# Designing a minibinder against a DUF4411 family protein

The site on this DUF4411 family protein from Mesotoga poses a problem of mixed chemistry. Its helices present nonpolar side chains, including Val86, Ile90 and Trp110, alongside the charged Glu52, Lys55 and Asp88, while its loops offer backbone groups for hydrogen bonding. A binder must cover the greasy surface without leaving polar groups stranded.

Target sequence: MSKENANSQVYVIDTSSILDWLKRYYSSDVFPALWDKVHDLIAEERLIAPYEVYKEIQVGGDEIAKWASKHEEMFIEPSNSEQSFVGDMISNSKVTTPKKTKSGLWADPWVVAMAKEKEAIVITGEQARNVFPASRIPDVCKLYKIRCGTFLELMRLEKWVF

Starting sequence of the 90-residue minibinder: MKKKRFNSNFFIRFIQLFKEIAELAKDKDKKGDAKKKLEKLKKLVKKNSGKYNEVYQEFVDKIKERLENGGEIDDSEFISDFNSDLSSSQ

The predicted pose of the binder on its target:
Amino acid sequence: MSKENANSQVYVIDTSSILDWLKRYYSSDVFPALWDKVHDLIAEERLIAPYEVYKEIQVGGDEIAKWASKHEEMFIEPSNSEQSFVGDMISNSKVTTPKKTKSGLWADPWVVAMAKEKEAIVITGEQARNVFPASRIPDVCKLYKIRCGTFLELMRLEKWVF
Amino acid sequence: MKKKRFNSNFFIRFIQLFKEIAELAKDKDKKGDAKKKLEKLKKLVKKNSGKYNEVYQEFVDKIKERLENGGEIDDSEFISDFNSDLSSSQ
Repeated sequence: MSKENANSQVYVIDTSSILDWLKRYYSSDVFPALWDKVHDLIAEERLIAPYEVYKEIQVGGDEIAKWASKHEEMFIEPSNSEQSFVGDMISNSKVTTPKKTKSGLWADPWVVAMAKEKEAIVITGEQARNVFPASRIPDVCKLYKIRCGTFLELMRLEKWVF
Repeated sequence: MKKKRFNSNFFIRFIQLFKEIAELAKDKDKKGDAKKKLEKLKKLVKKNSGKYNEVYQEFVDKIKERLENGGEIDDSEFISDFNSDLSSSQ
């Protein structure tokens, strides 16, 4: 049975994708049509992120943080099954967890867990390291058989043309 | 708008610290270190756990009882039980 319908495809986006692609590369003053499409996906509940991503974005306190504040609906608290999945993931010896992060925040396991529950594609700017224990989002996704791709892949899947 | 949030960051820190305690407890020469780290975890729970403080406290008490009774700490079993307890309290 197909697990995916292109008209109903859900994407879970991480902090790197928001900061690198939406903030840095596709600024809204240059790419307003792209941002219209992004806002459409958010309104359709097909572009989402864990609340921990929101917290990471807020550290910067800049225009993208203000934008995120206006779109709180896309930033979702973990469900019970996501909590269980994260607990199992960080107990897994095949996954590396940091002892300390710069801001004290770490959204990565919640991104993966949300994508697992929603049967979503993870959208990330992180590059796979292809080593164990898995440390980067693409490596963790591969371990748990979760689809992972870039913002460009999202645009191709949605057939956006500008 | 007021936000009622699960403390995702503390949840991860709690599980990481529990795993360290369980690992220390496997070595009979390091059980004292495990108990010291458990007391540190107990203090952190009181300080940081938010709305699920009682669930975290009960779990810490279970770990303490197991260490005092000389029982094994199976970290996967305990984490499964903890996740179940936390989910039931929501």

All structures and binding changes here are computed from modelled interfaces, and none is measured. Each trial makes substitutions in the parent sequence, meaning the best design so far.

## Helix 1 and the binder's C-terminal end

Trial 1. Relative to the parent sequence, N9M with F11V makes the design a poorer predicted binder. In the parent, binder Asn9 hydrogen-bonds to the backbone of target Gly104, and binder Phe11 rests on target Val86, Gly87 and Trp110. The variant has no reliable modelled placement. Methionine cannot donate that side-chain bond and valine covers less surface than phenylalanine, so either could be responsible.

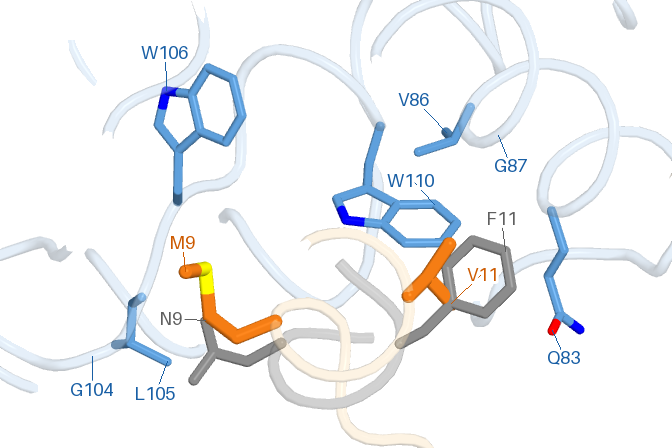
N9M and F11V near target Val86, Gly104 and Trp110, with old side chains gray, new ones orange and target residues blue. Throughout, dashed lines are the polar contacts of just the one model drawn; the discussion ignores those that don't recur across predictions.

Trial 2. Under K19P with Q90T, the interface is expected to weaken. Binder Lys19, in helix 1, bonds to the backbone of target Ile90 and lies against Ser91, while the binder's terminal Gln90 touches target Asn80. Again the complex cannot be modelled with confidence. Proline removes the lysine's donor group and tends to disrupt helices, making it the likelier cause, though it is not tested alone.

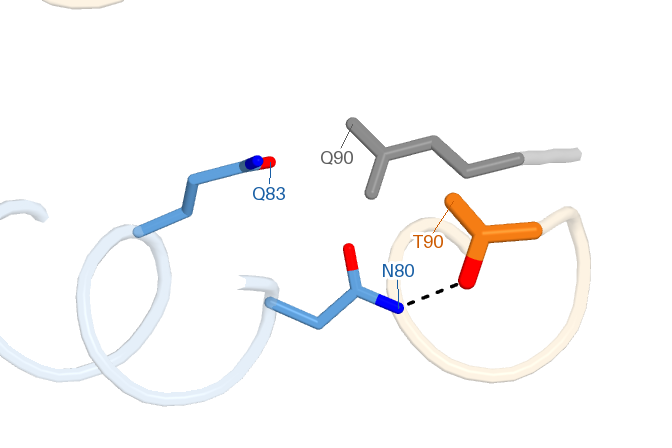
Q90T beside target Asn80 and Gln83.

Trial 3. The binder bearing S87Q is predicted to perform like the parent sequence. Binder Ser87, in helix 4, only grazes target Asn80 and Ser84. Glutamine settles against Asn80 and gains a backbone hydrogen bond to it, and binder Arg5 gains a bond to target Tyr51. These additions bring no evident benefit, and serine stays.

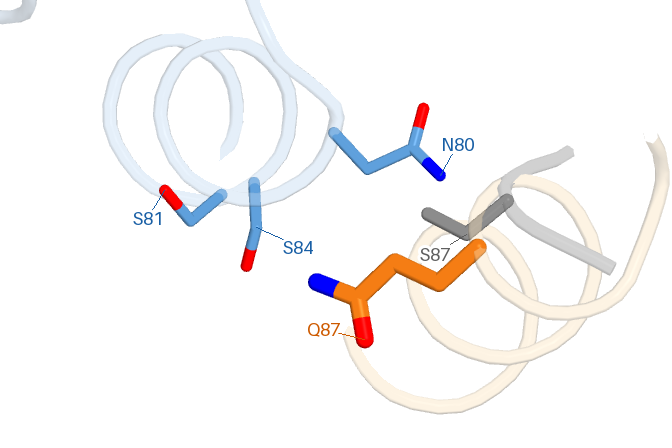
S87Q near target Asn80, Ser81 and Ser84.

Trial 4. With S8G, predicted binding moves upward. Binder Ser8, early in helix 1, sits against target Trp110, whereas Gly8 makes a backbone hydrogen bond to target Glu52. Binder Ile12 also reaches target Pro109, although Asn9 loses its bond to Gly104. Glycine usually destabilizes helices, but here the absence of a side chain plausibly lets the main chain approach the target more closely. S8G is carried forward.

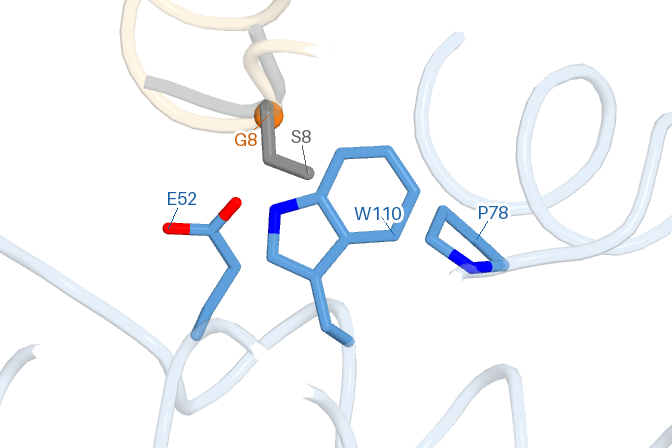
S8G among target Glu52, Pro78 and Trp110.

## The N-terminal loop and the surface around Trp110

Trial 5. Compared with the parent sequence, R5K with F11Y gives an equivalent predicted binder. In the binder's loop, Lys5 keeps arginine's packing on target Tyr51 and Glu77 and its salt bridge to Glu77. Binder Tyr11 keeps the ring contacts with target Gln83, Val86, Gly87 and Trp110, adding a hydrogen bond to the Gln83 backbone. Preserving the charge and the ring appears sufficient, and neither substitution is kept.

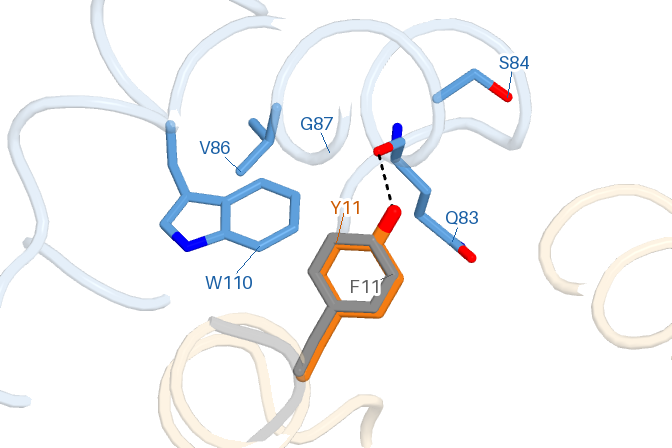
F11Y against target Gln83, Val86, Gly87 and Trp110.

Trial 6. F6S weakens the modelled interface. Binder Phe6 reaches from the loop to target Pro78, Gln83 and Trp110. Serine gives up that packing and instead hydrogen-bonds to target Lys55 and Glu77, while binder Asn9 regains its bond to Gly104. Polar groups can already bond to water, which may explain why the new bonds fail to repay the loss of a buried ring.

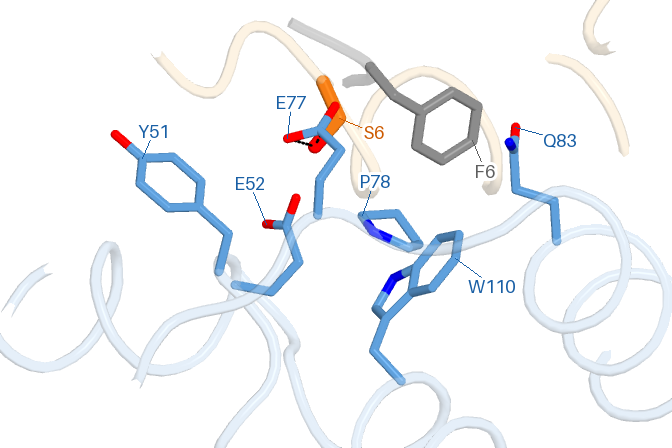
F6S near target Glu77, Pro78, Gln83 and Trp110.

Trial 7. The binder bearing I12Y and N83Q underperforms the parent sequence in the prediction. Binder Ile12 fits among target Val86, Ile90, Trp106, Pro109 and Trp110. Tyrosine reaches Thr97 but leaves Val86 and Trp110, and the binder also loses its Arg5 salt bridge to Glu77 and an Asn9 bond to Glu52. Binder residue 83 touches target Ser84 before and after. An oversized ring at position 12 is therefore the more plausible explanation, though the substitutions are not separated.

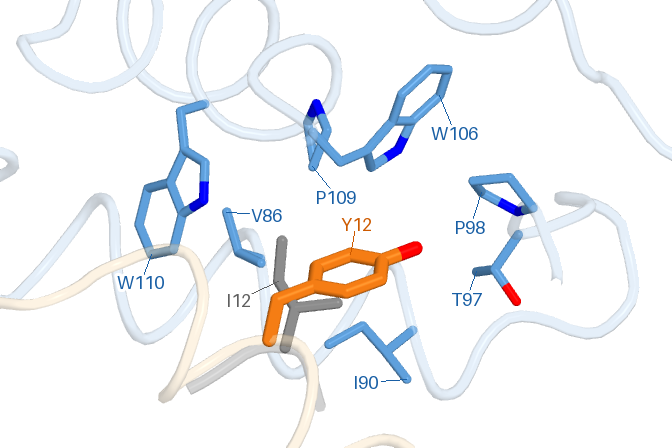
I12Y among target Val86, Ile90, Thr97 and Trp110.

Trial 8. With R5E and F11A, predicted binding moves sharply downward, and no dependable pose emerges. Glutamate puts a negative charge where binder Arg5 pairs with target Glu77, and alanine removes the binder ring that covers target Val86, Gly87 and Trp110. Trial 5 preserves both properties and this trial discards both, so their separate costs remain unknown.

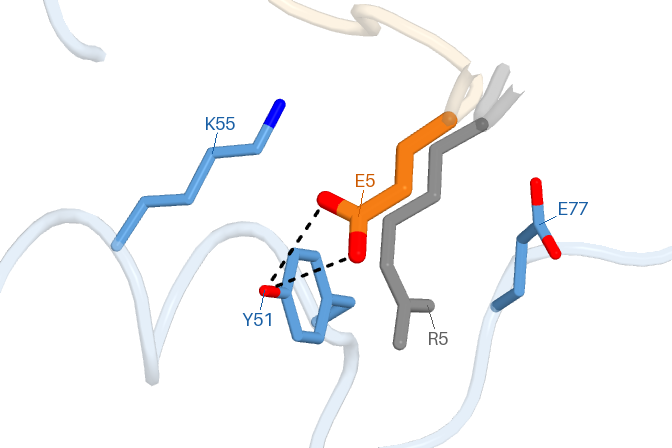
R5E near target Tyr51, Lys55 and Glu77.

Trial 9. Relative to the parent sequence, N7D with N9S makes a better predicted binder. Binder Asn7 scarcely meets target Glu52 and Lys55, while aspartate forms a salt bridge with Lys55 despite lying near the like charge of Glu52. Binder Ser9 retains what asparagine does in this parent, bonding to target Glu52 and the Trp106 backbone and touching Leu105. Elsewhere, binder Gly8 gains a backbone bond to Trp110 and Lys19 bonds to the Ile90 backbone, while Ile12 loses touch with Trp106. The new charge pair and a closer fit may both contribute, and both substitutions are carried forward.

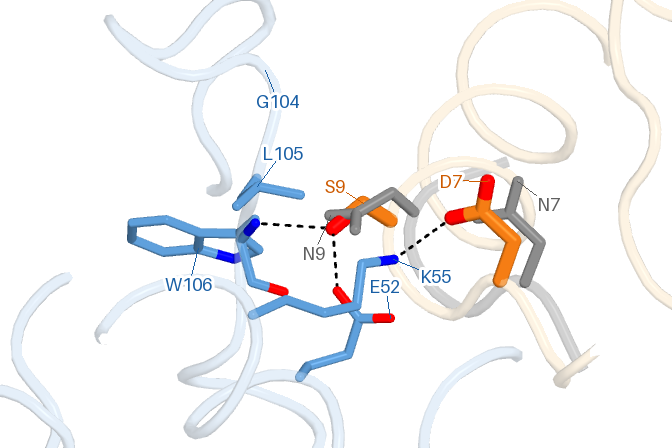
N7D and N9S near target Glu52, Lys55, Leu105 and Trp106.

Trial 10. Under F6T, the interface is expected to become weaker. Binder Thr6 keeps the backbone bond to target Glu77 and adds a side-chain bond, but abandons Pro78, Gln83 and Trp110. Binder Gly8, Ser9 and Gln16 each lose a hydrogen bond, although Ser9 finds another at target Gly104. As with serine, a small polar residue seems unable to replace the ring, which may also help position helix 1.

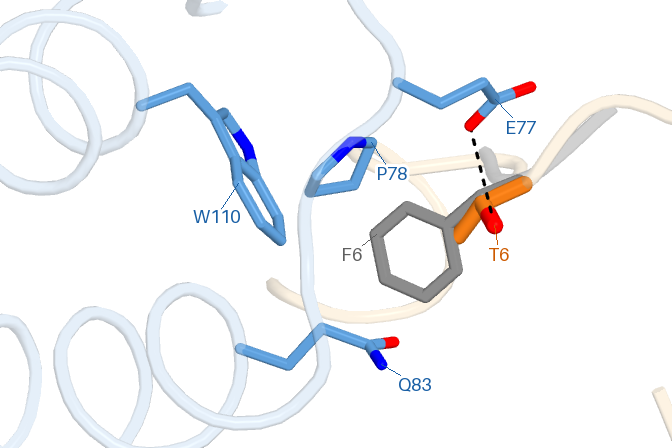
F6T beside target Glu77, Pro78, Gln83 and Trp110.

## Helix 4 and the polar edges

Trial 11. The binder bearing R5K and S76K is predicted to match the parent sequence. Binder Lys5 still lies on target Tyr51 and Glu77 but lacks arginine's hydrogen bond to Tyr51, and binder Asn83 slips away from target Ser84. Position 76, in helix 4, has no lasting target contact as serine or lysine. The lost contacts appear to matter little, and the parent is unchanged.

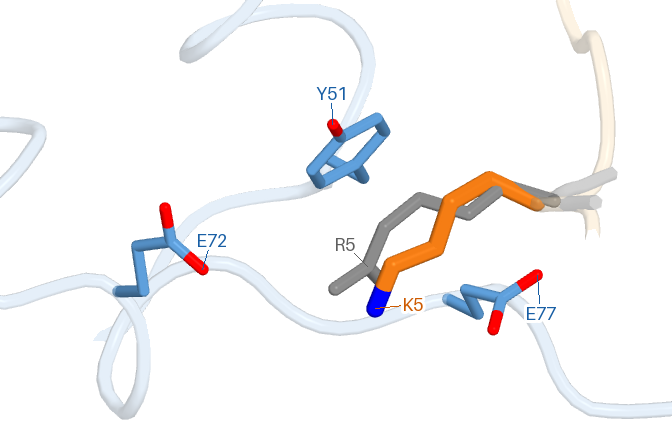
R5K near target Tyr51, Glu72 and Glu77.

Trial 12. With S76K and I79R, the direction of predicted binding is upward. Binder Ile79 barely reaches target Ser91, whereas the longer arginine lies against target Asp88, forms a salt bridge with it and hydrogen-bonds to Ser91. Lys76 again makes no persistent contact and brings no gain in the pairing of trial 11, so arginine is the probable contributor, although it is not tried alone. Both substitutions are carried forward.

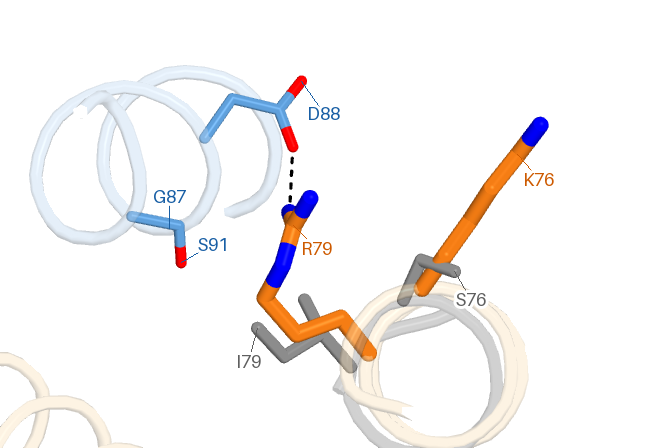
I79R and S76K, with target Gly87, Asp88 and Ser91.

Trial 13. Relative to the new parent sequence, S87Q makes an equivalent predicted binder. Glutamine again turns a glancing contact with target Asn80 into packing, and again it is not kept. This polar edge seems to offer little reward for a longer side chain.

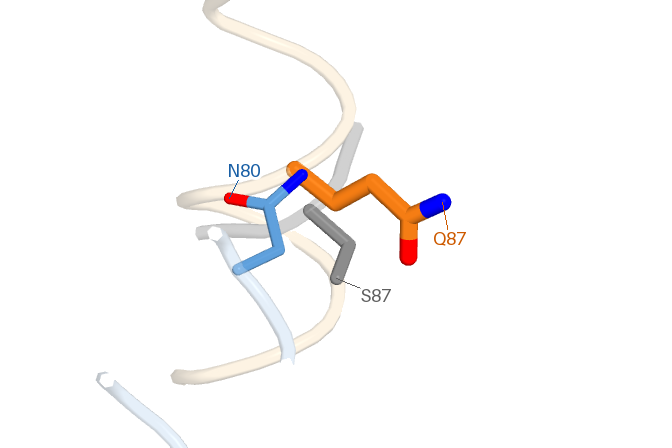
S87Q beside target Asn80.

## Helix 1 and its flanking contacts

Trial 14. Under F6Q with S9H, the modelled interface becomes much weaker. Binder Gln6 bonds to and touches target Gln83 but loses Pro78 and Trp110. Binder His9 spreads across target Glu52, Lys55, Leu105, Trp106 and Ala107, yet lacks serine's bond to the Glu52 side chain. Binder Arg5 and Gln16 also lose hydrogen bonds. Losing Phe6 is unfavorable in earlier predictions, and crowding by histidine may add to the cost.

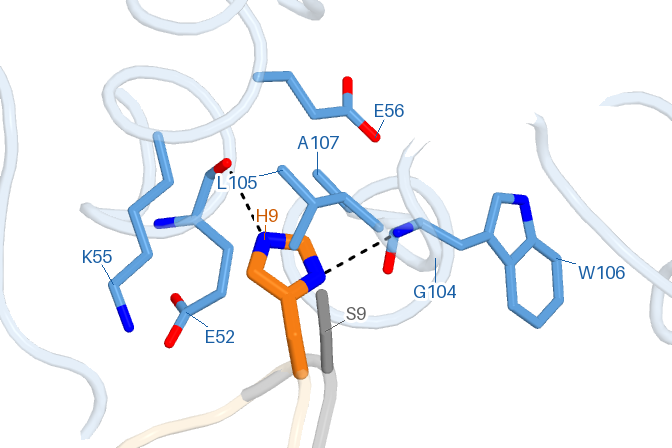
S9H among target Glu52, Lys55, Leu105 and Trp106.

Trial 15. The binder bearing I15L and N83L is predicted to outperform the parent sequence. Binder Leu15 contacts target Ile90 just as isoleucine does. Binder Leu83 stays against target Ser84 but gives up asparagine's hydrogen bond, and binder Gln90 switches its bond from target Asn80 to Gln83. These contacts do not explain the gain. Leucine favors helices more than either residue it replaces, which may help. Both substitutions are carried forward.

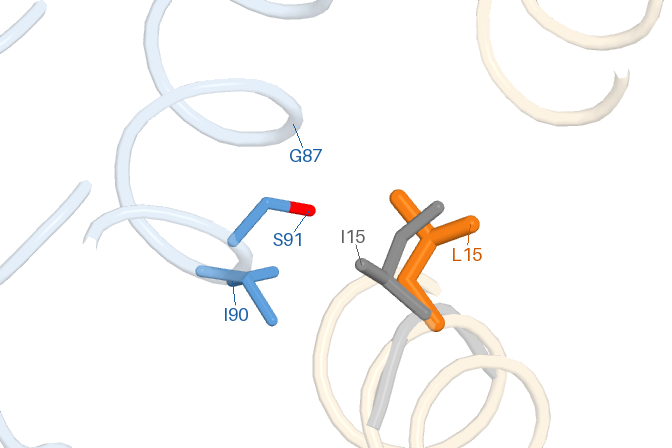
I15L near target Gly87, Ile90 and Ser91.

Trial 16. With I12V and S87Q, predicted binding shows no clear movement. Binder Val12 keeps target Ile90 and Trp110 but no longer reaches Val86 or Pro109, and binder Phe11 loses contact with Gly87. Binder Gln87 replaces serine's bond to target Asn80 with one to its backbone, packs there and also bonds to Ser84. Since S87Q alone is neutral in earlier parents, valine appears tolerated. Neither is kept.

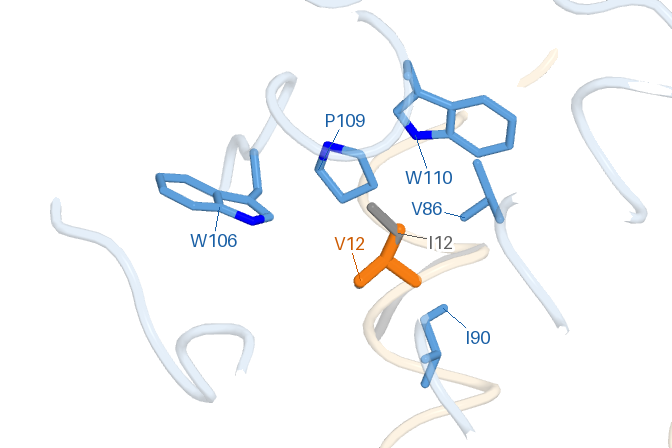
I12V among target Val86, Ile90, Pro109 and Trp110.

## The whole interface

The best design is that of trial 15, carrying N7D, S8G, N9S, I15L, S76K, I79R and N83L. Its interface is modelled with confidence, and its predicted binding is far better than that of the starting design.

Final sequence: MKKKRFDGSFFIRFLQLFKEIAELAKDKDKKGDAKKKLEKLKKLVKKNSGKYNEVYQEFVDKIKERLENGGEIDDKEFRSDFLSDLSSSQ

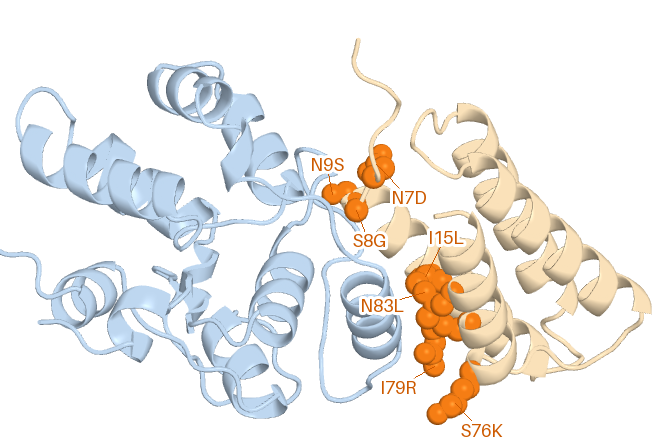
The final complex, with the target pale blue, the binder pale orange and side chains that differ from the start as orange spheres.

The predictions favor a nonpolar core in which binder Phe6, an aromatic ring at position 11 and a compact aliphatic residue at 12 surround target Trp110, with Leu15 against target Ile90. Phe6 has the clearest support, since serine and threonine each weaken predicted binding on their own. Beside this core, the best design has glycine at 8 and a small polar residue at 9, which bring the binder's backbone to target Glu52.

Around the edge, the predictions favor complementary charges: arginine or lysine at binder position 5 for target Glu77, aspartate at 7 for Lys55, and arginine at 79 for Asp88. Leucine suits the best design at 83, while lengthening position 87 brings no gain. The main thing to avoid is trading Phe6 for hydrogen bonds. On the less certain evidence of paired substitutions, the predictions also disfavor a small residue at 11, bulky ones at 9 or 12, an acid at 5 and proline at 19.